Shaping a minibinder for 2-iminobutanoate/2-iminopropanoate deaminase

A proline sits in a loop near the start of our target, the enzyme 2-iminobutanoate/2-iminopropanoate deaminase. Together with a second loop and helices dotted with acidic side chains, it forms the site that our 93-residue minibinder faces with a helix and a sheet.

Here is the target: MSGKRSISIPGFEHRAPIPGAARVGNLLFSSAISGIDPETGQPADSASRQVELAFAHLQSLVDAAGTSLAHIGKMAIYVRDNAIRDAINEAWLEHFPDPDDRPARHIQLAELPGPLHLQIEVIALIPEGE

And here is the starting binder: SVSKEEWRAFRQLSDAVGRELQRLASKKYPELNVAVFLTEKNELFIKWLFQGKQYKHPEKIPLVGKSGEEVMREAKEALERIFEAVKEILEAQ

Folding the sequences together gives this model.
């Protein structure tokens, strides 16, 4: 019986010694998802572009982990300042358009590394049979 | 830069391509996991995982000026080259 909780996800490597995500039972816990260009390792030049890329990467992560946006229960978003909230809400409504079918969300101010304007973390259910 | 509508279309295409490549990859090699990424320059590129190792496919697929069918065809051609790389890995074992 496998007891290994770390999930290797293609394209989600971190400089710190942490996995792209972890699985405990049927729950997936992501590490930080950022608006970093995955080819260059550099954050996008603007805060709004970082938001767009971070949500696109979130989609890539959940698909590669065998789940989906529809199974996200909680999203935590850490931001450098509140000016980015409008961009986040725009991407949020694009990815979760049904007001009756959205994850719980909490946005908090944080000191972020370098030029990062946001980091996303999610907790999602991995459906049985995937 | 592209318009918001174009970005949305590129993102949706990227998602569709990624799901199709993942489906084809796992069908041929169950241990192969493939993910597609959209870059700041509106290009797709493919990263893959096989037997615990991370790989990056060297070619990028520009999206501007291409139809969804052209992009999907190019992505499948890239996946065939990834299949060749996987075959080489297996033969070296």
């Amino acid at each position: 019986m496998s007891g290994k909780r770390s999930i290797s996800i293609p394209g989600f490597e971190h400089r710190a010694p942490i996995p792209g995500a972890a699985r405990v039972g049927n729950l997936l816990f992501s590490s930080a998802i950022s608006g970093i260009d995955p080819e260059t390792g550099q954050p996008a030049d603007s805060a709004s572009r970082q938001v767009e890329l971070a949500f696109a990467h979130l989609q890539s992560l959940v698909d590669a982990a065998g789940t989906s946006l529809a199974h996200i229960g909680k999203m935590a978003i850490y931001v450098r300042d509140n000016a980015i909230r409008d961009a986040i809400n725009e991407a949020w409504l694009e990815h979760f358009p049904d007001p009756d079918d959205r994850p719980a969300r909490h946005i908090q101010l944080a000191e972020l590394p370098g030029p990062l304007h946001l980091q996303i973390e999610v907790i999602a259910l991995i459906p049985e049979g995937e | 830069s592209v318009s918001k509508e174009e970005w949305r279309a590129f993102r949706q295409l990227s998602d569709a391509v990624g799901r199709e490549l993942q489906r084809l990859a796992s069908k041929k090699y169950p241990e192969l996991n493939v993910a597609v990424f959209l870059t700041e320059k509106n290009e797709l590129f493919i990263k893959w995982l096989f037997q615990g190792k991370q790989y990056k496919h060297p070619e990028k697929i520009p999206l501007v000026g291409k139809s969804g069918e052209e992009v999907m065809r190019e992505a499948k051609e890239a996946l065939e080259r990834i299949f060749e790389a996987v075959k080489e890995i297996l033969e070296a074992q």

Every structure and outcome here is a computer prediction, not a measurement. Each step mutates the parent sequence, meaning the best design so far, and is compared with it.

We begin with alanine in place of Lys56, a residue on the binder's third strand with no lasting hold on the target. Through this mutation, predicted affinity holds steady. Alanine finds no partner either, and we keep the parent.

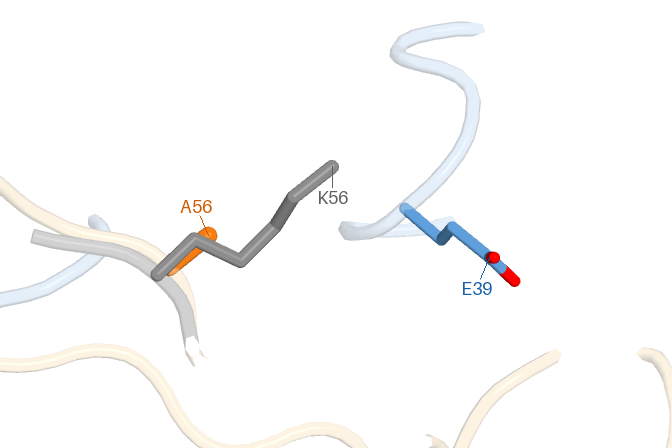
Alanine in place of binder Lys56 near target Glu39, with old side chains gray, new ones orange and target residues blue. These views use one predicted model apiece and draw its polar contacts as dashes; the description keeps to bonds found in a majority of the models.

Next come tyrosine in place of Asp15, which rests on the target's Gln59 from the binder's first helix, and serine in place of Leu49, which meets the target's Ser8 and Pro10 from the second strand. Put simply, the pair is predicted to stick far more tightly, and becomes the parent sequence. Tyr15 spreads across the target's Ala56, Gln59 and His95, hydrogen bonding to the histidine, while the serine only grazes the loop. The ring plausibly covers surface that aspartate could not, although the credit belongs to both mutations together.

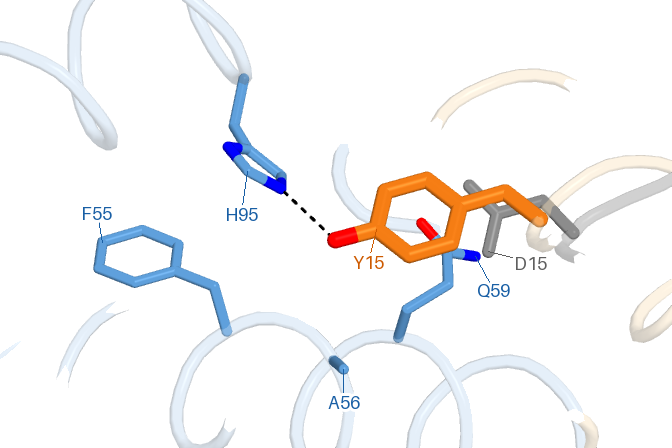
Tyrosine in place of binder Asp15, with target Phe55, Ala56, Gln59 and His95.

On the binder's first helix, Arg11 forms salt bridges with the target's Glu52 and Glu94, and Gly18 just brushes its Asp63. If we put lysine in place of Arg11 and phenylalanine in place of Gly18, the predicted verdict is severe impairment. Lysine keeps the bridges and phenylalanine reaches the target's Ser60, but the binder's Tyr15 stops packing against His95 and its Phe37 leaves Ala56. The added bulk may displace the helix.

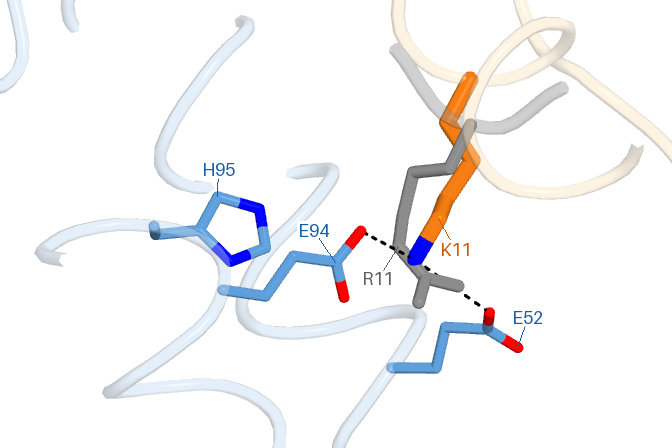
Lysine in place of binder Arg11, with target Glu52, Glu94 and His95.

Now we put isoleucine in place of Phe45, which lies against the target's Pro38 and Glu39 from the second strand. With this mutation, predicted affinity falls sharply. Isoleucine touches the same residues, yet the binder's Phe37 loses the target's Ala56 and His57, and its Leu38 loses a backbone hydrogen bond to the target's Arg49. Perhaps the flat ring seats the whole sheet.

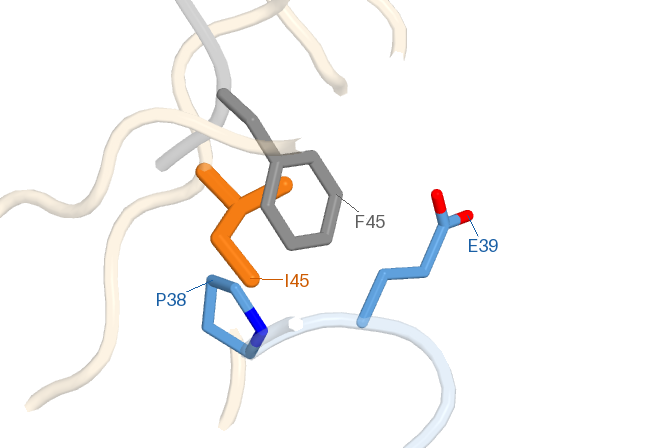
Isoleucine in place of binder Phe45, with target Pro38 and Glu39.

Along that strand, we try methionine in place of Lys47, which touches the target's Pro10, Gly11 and Pro38. In short, the binder is expected to stick more tightly, and this is our new parent. Methionine keeps Pro10 and Gly11, and the binder's Ser49 settles onto Pro10. An uncharged chain probably suits this nonpolar patch, where lysine had no salt bridge.

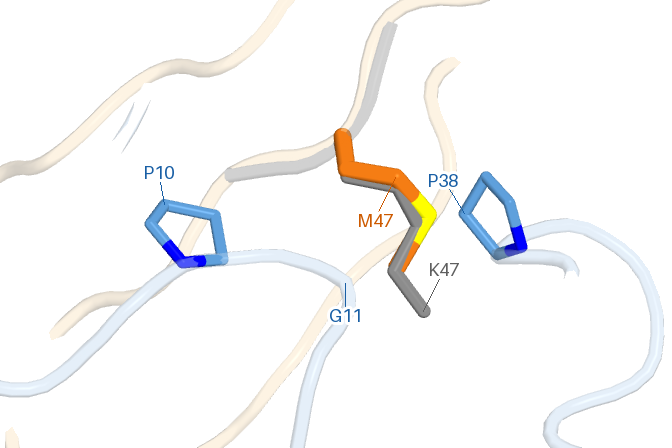
Methionine in place of binder Lys47, with target Pro10, Gly11 and Pro38.

Asn33, on the binder's first strand, also leans on the target's Pro10. If serine goes in place of Asn33, the prediction is essentially no change. Serine still reaches the proline, so the amide seems dispensable. The parent stays.

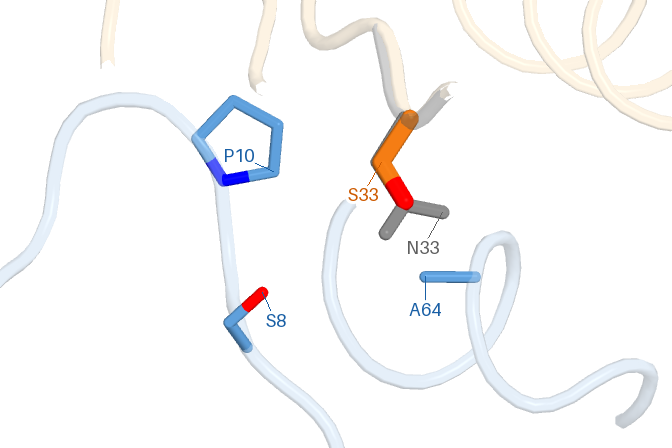
Serine in place of binder Asn33, with target Ser8, Pro10 and Ala64.

We return to lysine in place of Arg11, the partner of Glu52 and Glu94, now with valine in place of Lys60, a binder loop residue paired with the target's Glu39. With these mutations, computed affinity falls. Lys11 again keeps its bridges, but valine makes no stable contact, and the binder's Lys56 loses a hydrogen bond it has by now formed to the Glu39 backbone. Releasing Glu39 may be the cost, though Lys11 could contribute.

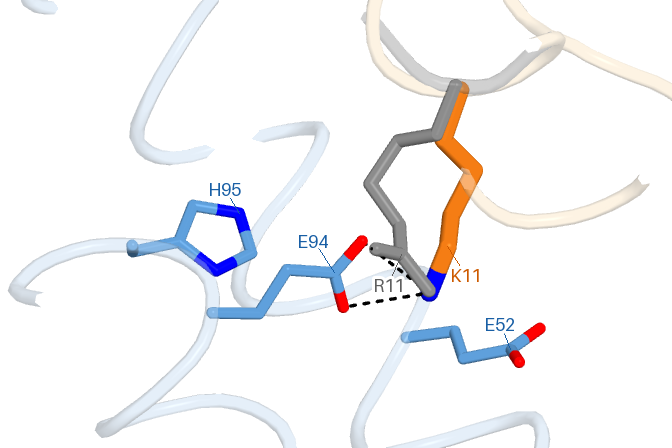
Lysine in place of binder Arg11, shown with target Glu52, Glu94 and His95.

The following step puts asparagine in place of Arg19, a helix residue lying against the target's Asp63. Put simply, the binder should stick much as before, by prediction. Asparagine hydrogen bonds to Asp63, apparently an even trade, and is not carried forward.

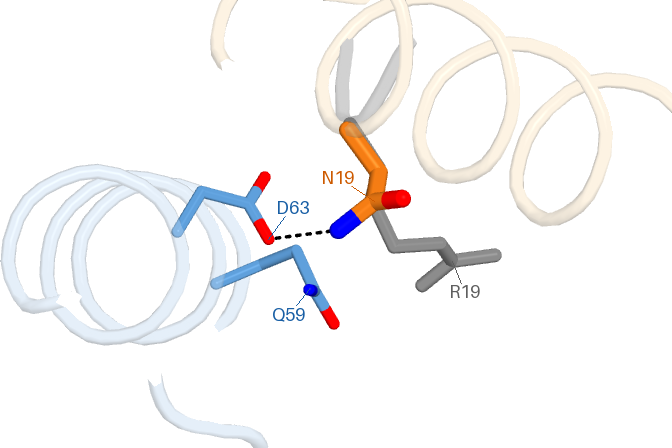
Asparagine in place of binder Arg19, with target Gln59 and Asp63.

Consider phenylalanine in place of Tyr15, which covers the target's Ala56, Gln59 and His95, and tyrosine in place of Phe37, which meets its Pro38, Ala56 and His57 from the first strand. If both go in, the computed verdict is no real change, so the parent stands. Both rings keep their packing. Phe15 loses the hydrogen bond to His95, while Tyr37 gains bonds to the target's His57, Ser60 and Pro10 backbone. Either the hydroxyls matter little or their effects cancel.

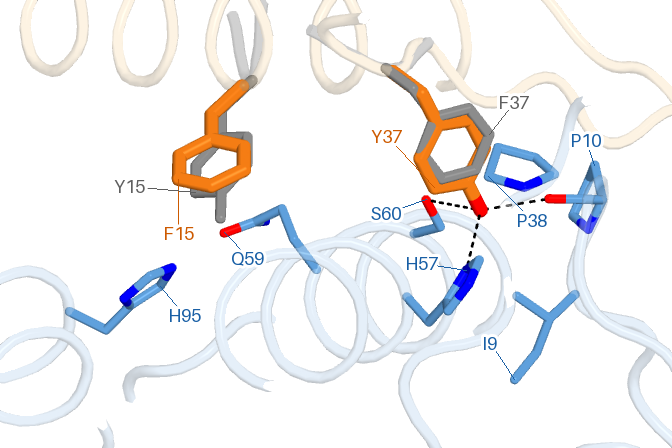
Phenylalanine in place of binder Tyr15 and tyrosine in place of Phe37, with target residues including Pro10, His57, Ser60 and His95.

Back beside the target's Pro10, we put glutamine in place of its neighbor, the binder's Asn33. Predicted affinity holds steady. Glutamine rests on the proline too, suggesting that length matters little here, and we retain asparagine.

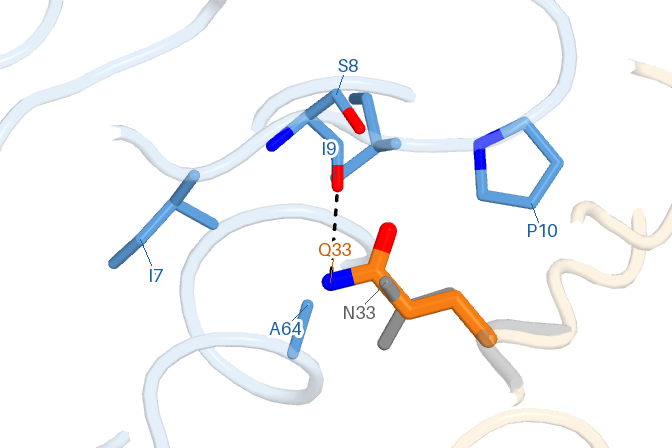
Glutamine in place of binder Asn33, with target Ser8, Pro10 and Ala64.

Now take leucine in place of Arg11 and proline in place of Lys60, where the old residues pair with the target's Glu52 and Glu94, and with Glu39, respectively. Simply put, this binder is predicted to stick far less tightly. Leucine only skims the target's Ala56, proline finds no partner, and the binder's Phe37 and Leu38 lose contacts as well. Neither newcomer can answer an acidic side chain, which likely contributes.

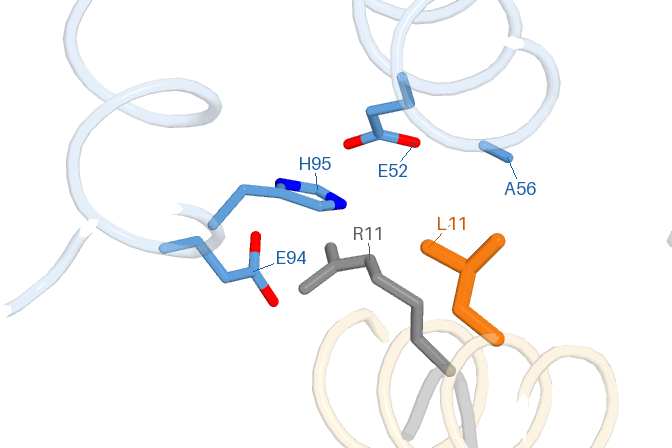
Leucine in place of binder Arg11, with target Glu52, Ala56, Glu94 and His95.

On the binder's helix, Arg8 packs and pairs with the target's Glu94, while on its first strand, Leu38 makes that backbone bond to Arg49. If we introduce lysine in place of Arg8 and phenylalanine in place of Leu38, the predicted verdict is impairment. The backbone bond survives, but lysine hardly reaches Glu94. Its shorter reach may be responsible, though the new ring cannot be excluded.

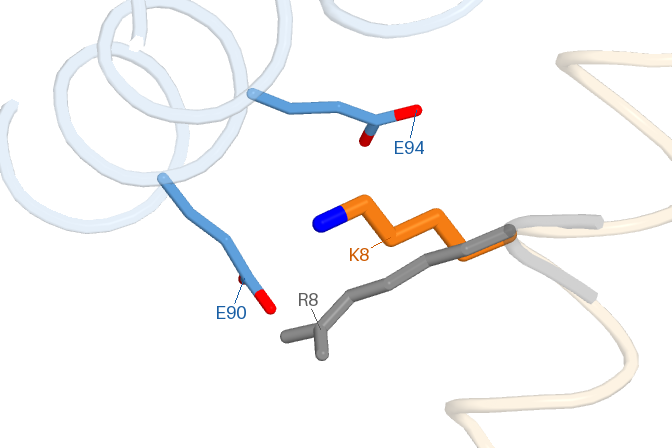
Lysine in place of binder Arg8, with target Glu90 and Glu94.

Near the tip of the helix, we put alanine in place of Lys4, removing the partner of the target's Glu90. Modelled affinity holds steady. Alanine makes no lasting contact, so this outlying salt bridge seems to add little. The parent is unchanged.

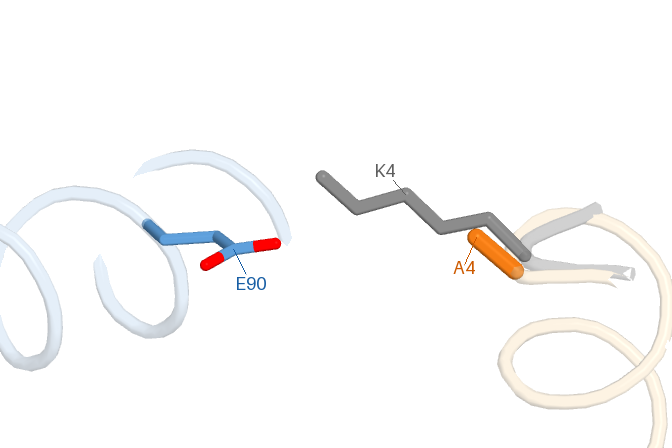
Alanine in place of binder Lys4, with target Glu90.

On the second strand, we try arginine in place of Phe45, the ring on the target's Pro38 and Glu39, with tyrosine in place of Trp48, which scarcely meets its Pro10. In plain terms, the binder is expected to stick much less tightly. Arginine pairs with Glu39 but abandons Pro38, and tyrosine remains marginal. As with isoleucine, the binder's Phe37 and Leu38 lose contacts, again suggesting that the ring at 45 supports the sheet, although Tyr48 may share the blame.

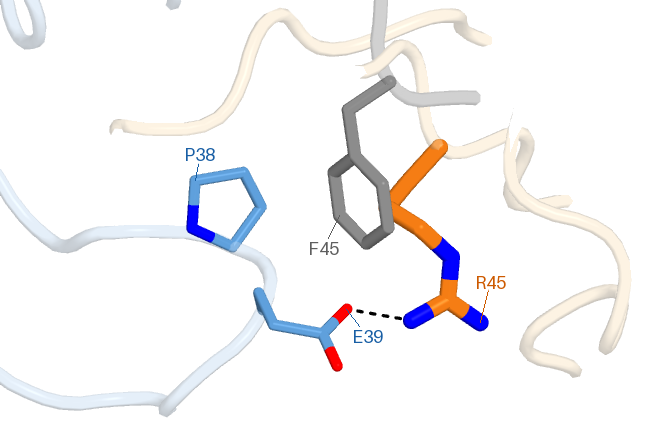
Arginine in place of binder Phe45, with target Pro38 and Glu39.

The binder's Trp7 packs and hydrogen bonds with the target's Glu52, and its Gln54, on the third strand, touches Pro10 and Glu13 while bonding to the backbone of Ile9 and Gly11. If arginine goes in place of Trp7 and histidine in place of Gln54, the forecast is little change. Arginine pairs with Glu52 but approaches the target's like-charged Arg49, and histidine trades the backbone bonds for one to Glu13. Gains and losses may balance, and we keep the parent.

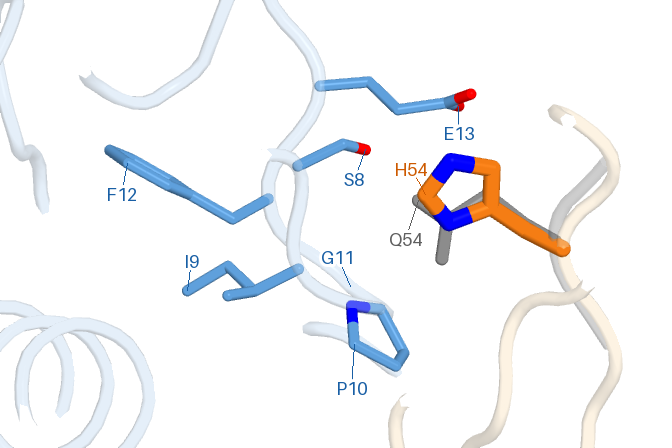
Histidine in place of binder Gln54, with the target loop from Ser8 to Glu13.

We then put phenylalanine in place of Arg11, between the target's Glu52 and Glu94, and arginine in place of Ser49, which rests on its Pro10. With this pair, predicted affinity falls. The new arginine touches Ser8 and Pro10 and pairs with Glu13, but phenylalanine only grazes the glutamates and His95. The lost salt bridges plausibly outweigh the gain.

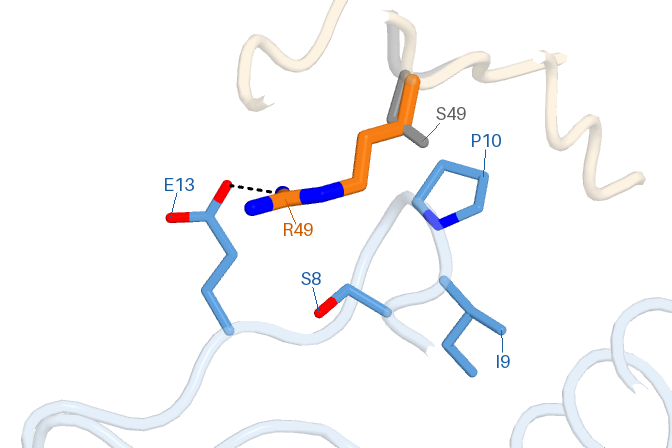
Arginine in place of binder Ser49, with target Ser8, Ile9, Pro10 and Glu13.

The best design therefore carries tyrosine in place of Asp15, methionine in place of Lys47 and serine in place of Leu49. It is predicted to bind far better than the starting binder, through a confidently modelled interface.

Its sequence is: SVSKEEWRAFRQLSYAVGRELQRLASKKYPELNVAVFLTEKNELFIMWSFQGKQYKHPEKIPLVGKSGEEVMREAKEALERIFEAVKEILEAQ

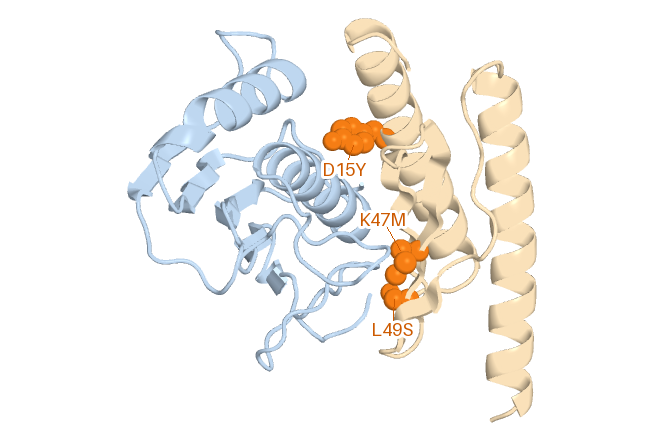
The final complex, with the target pale blue, the binder pale orange and side chains that differ from the start as orange spheres.

So what does this target want? The predictions favor an aromatic ring at binder position 15 over the target's Ala56, Gln59 and His95, another at 37 against Pro38, Ala56 and His57, and phenylalanine at 45 on Pro38 and Glu39. Beside the target's Pro10 and Gly11, they prefer methionine to lysine at 47. They also favor keeping the binder's Arg8, Arg11 and Lys60 opposite the glutamates, though these were only ever mutated alongside other residues. Binder positions 4, 19, 33 and 56 look tolerant. The things to avoid are losing the ring at 45, stripping those central positive charges, and disturbing the sheet, since every large predicted loss comes with the binder's Phe37 slipping off the target's Ala56.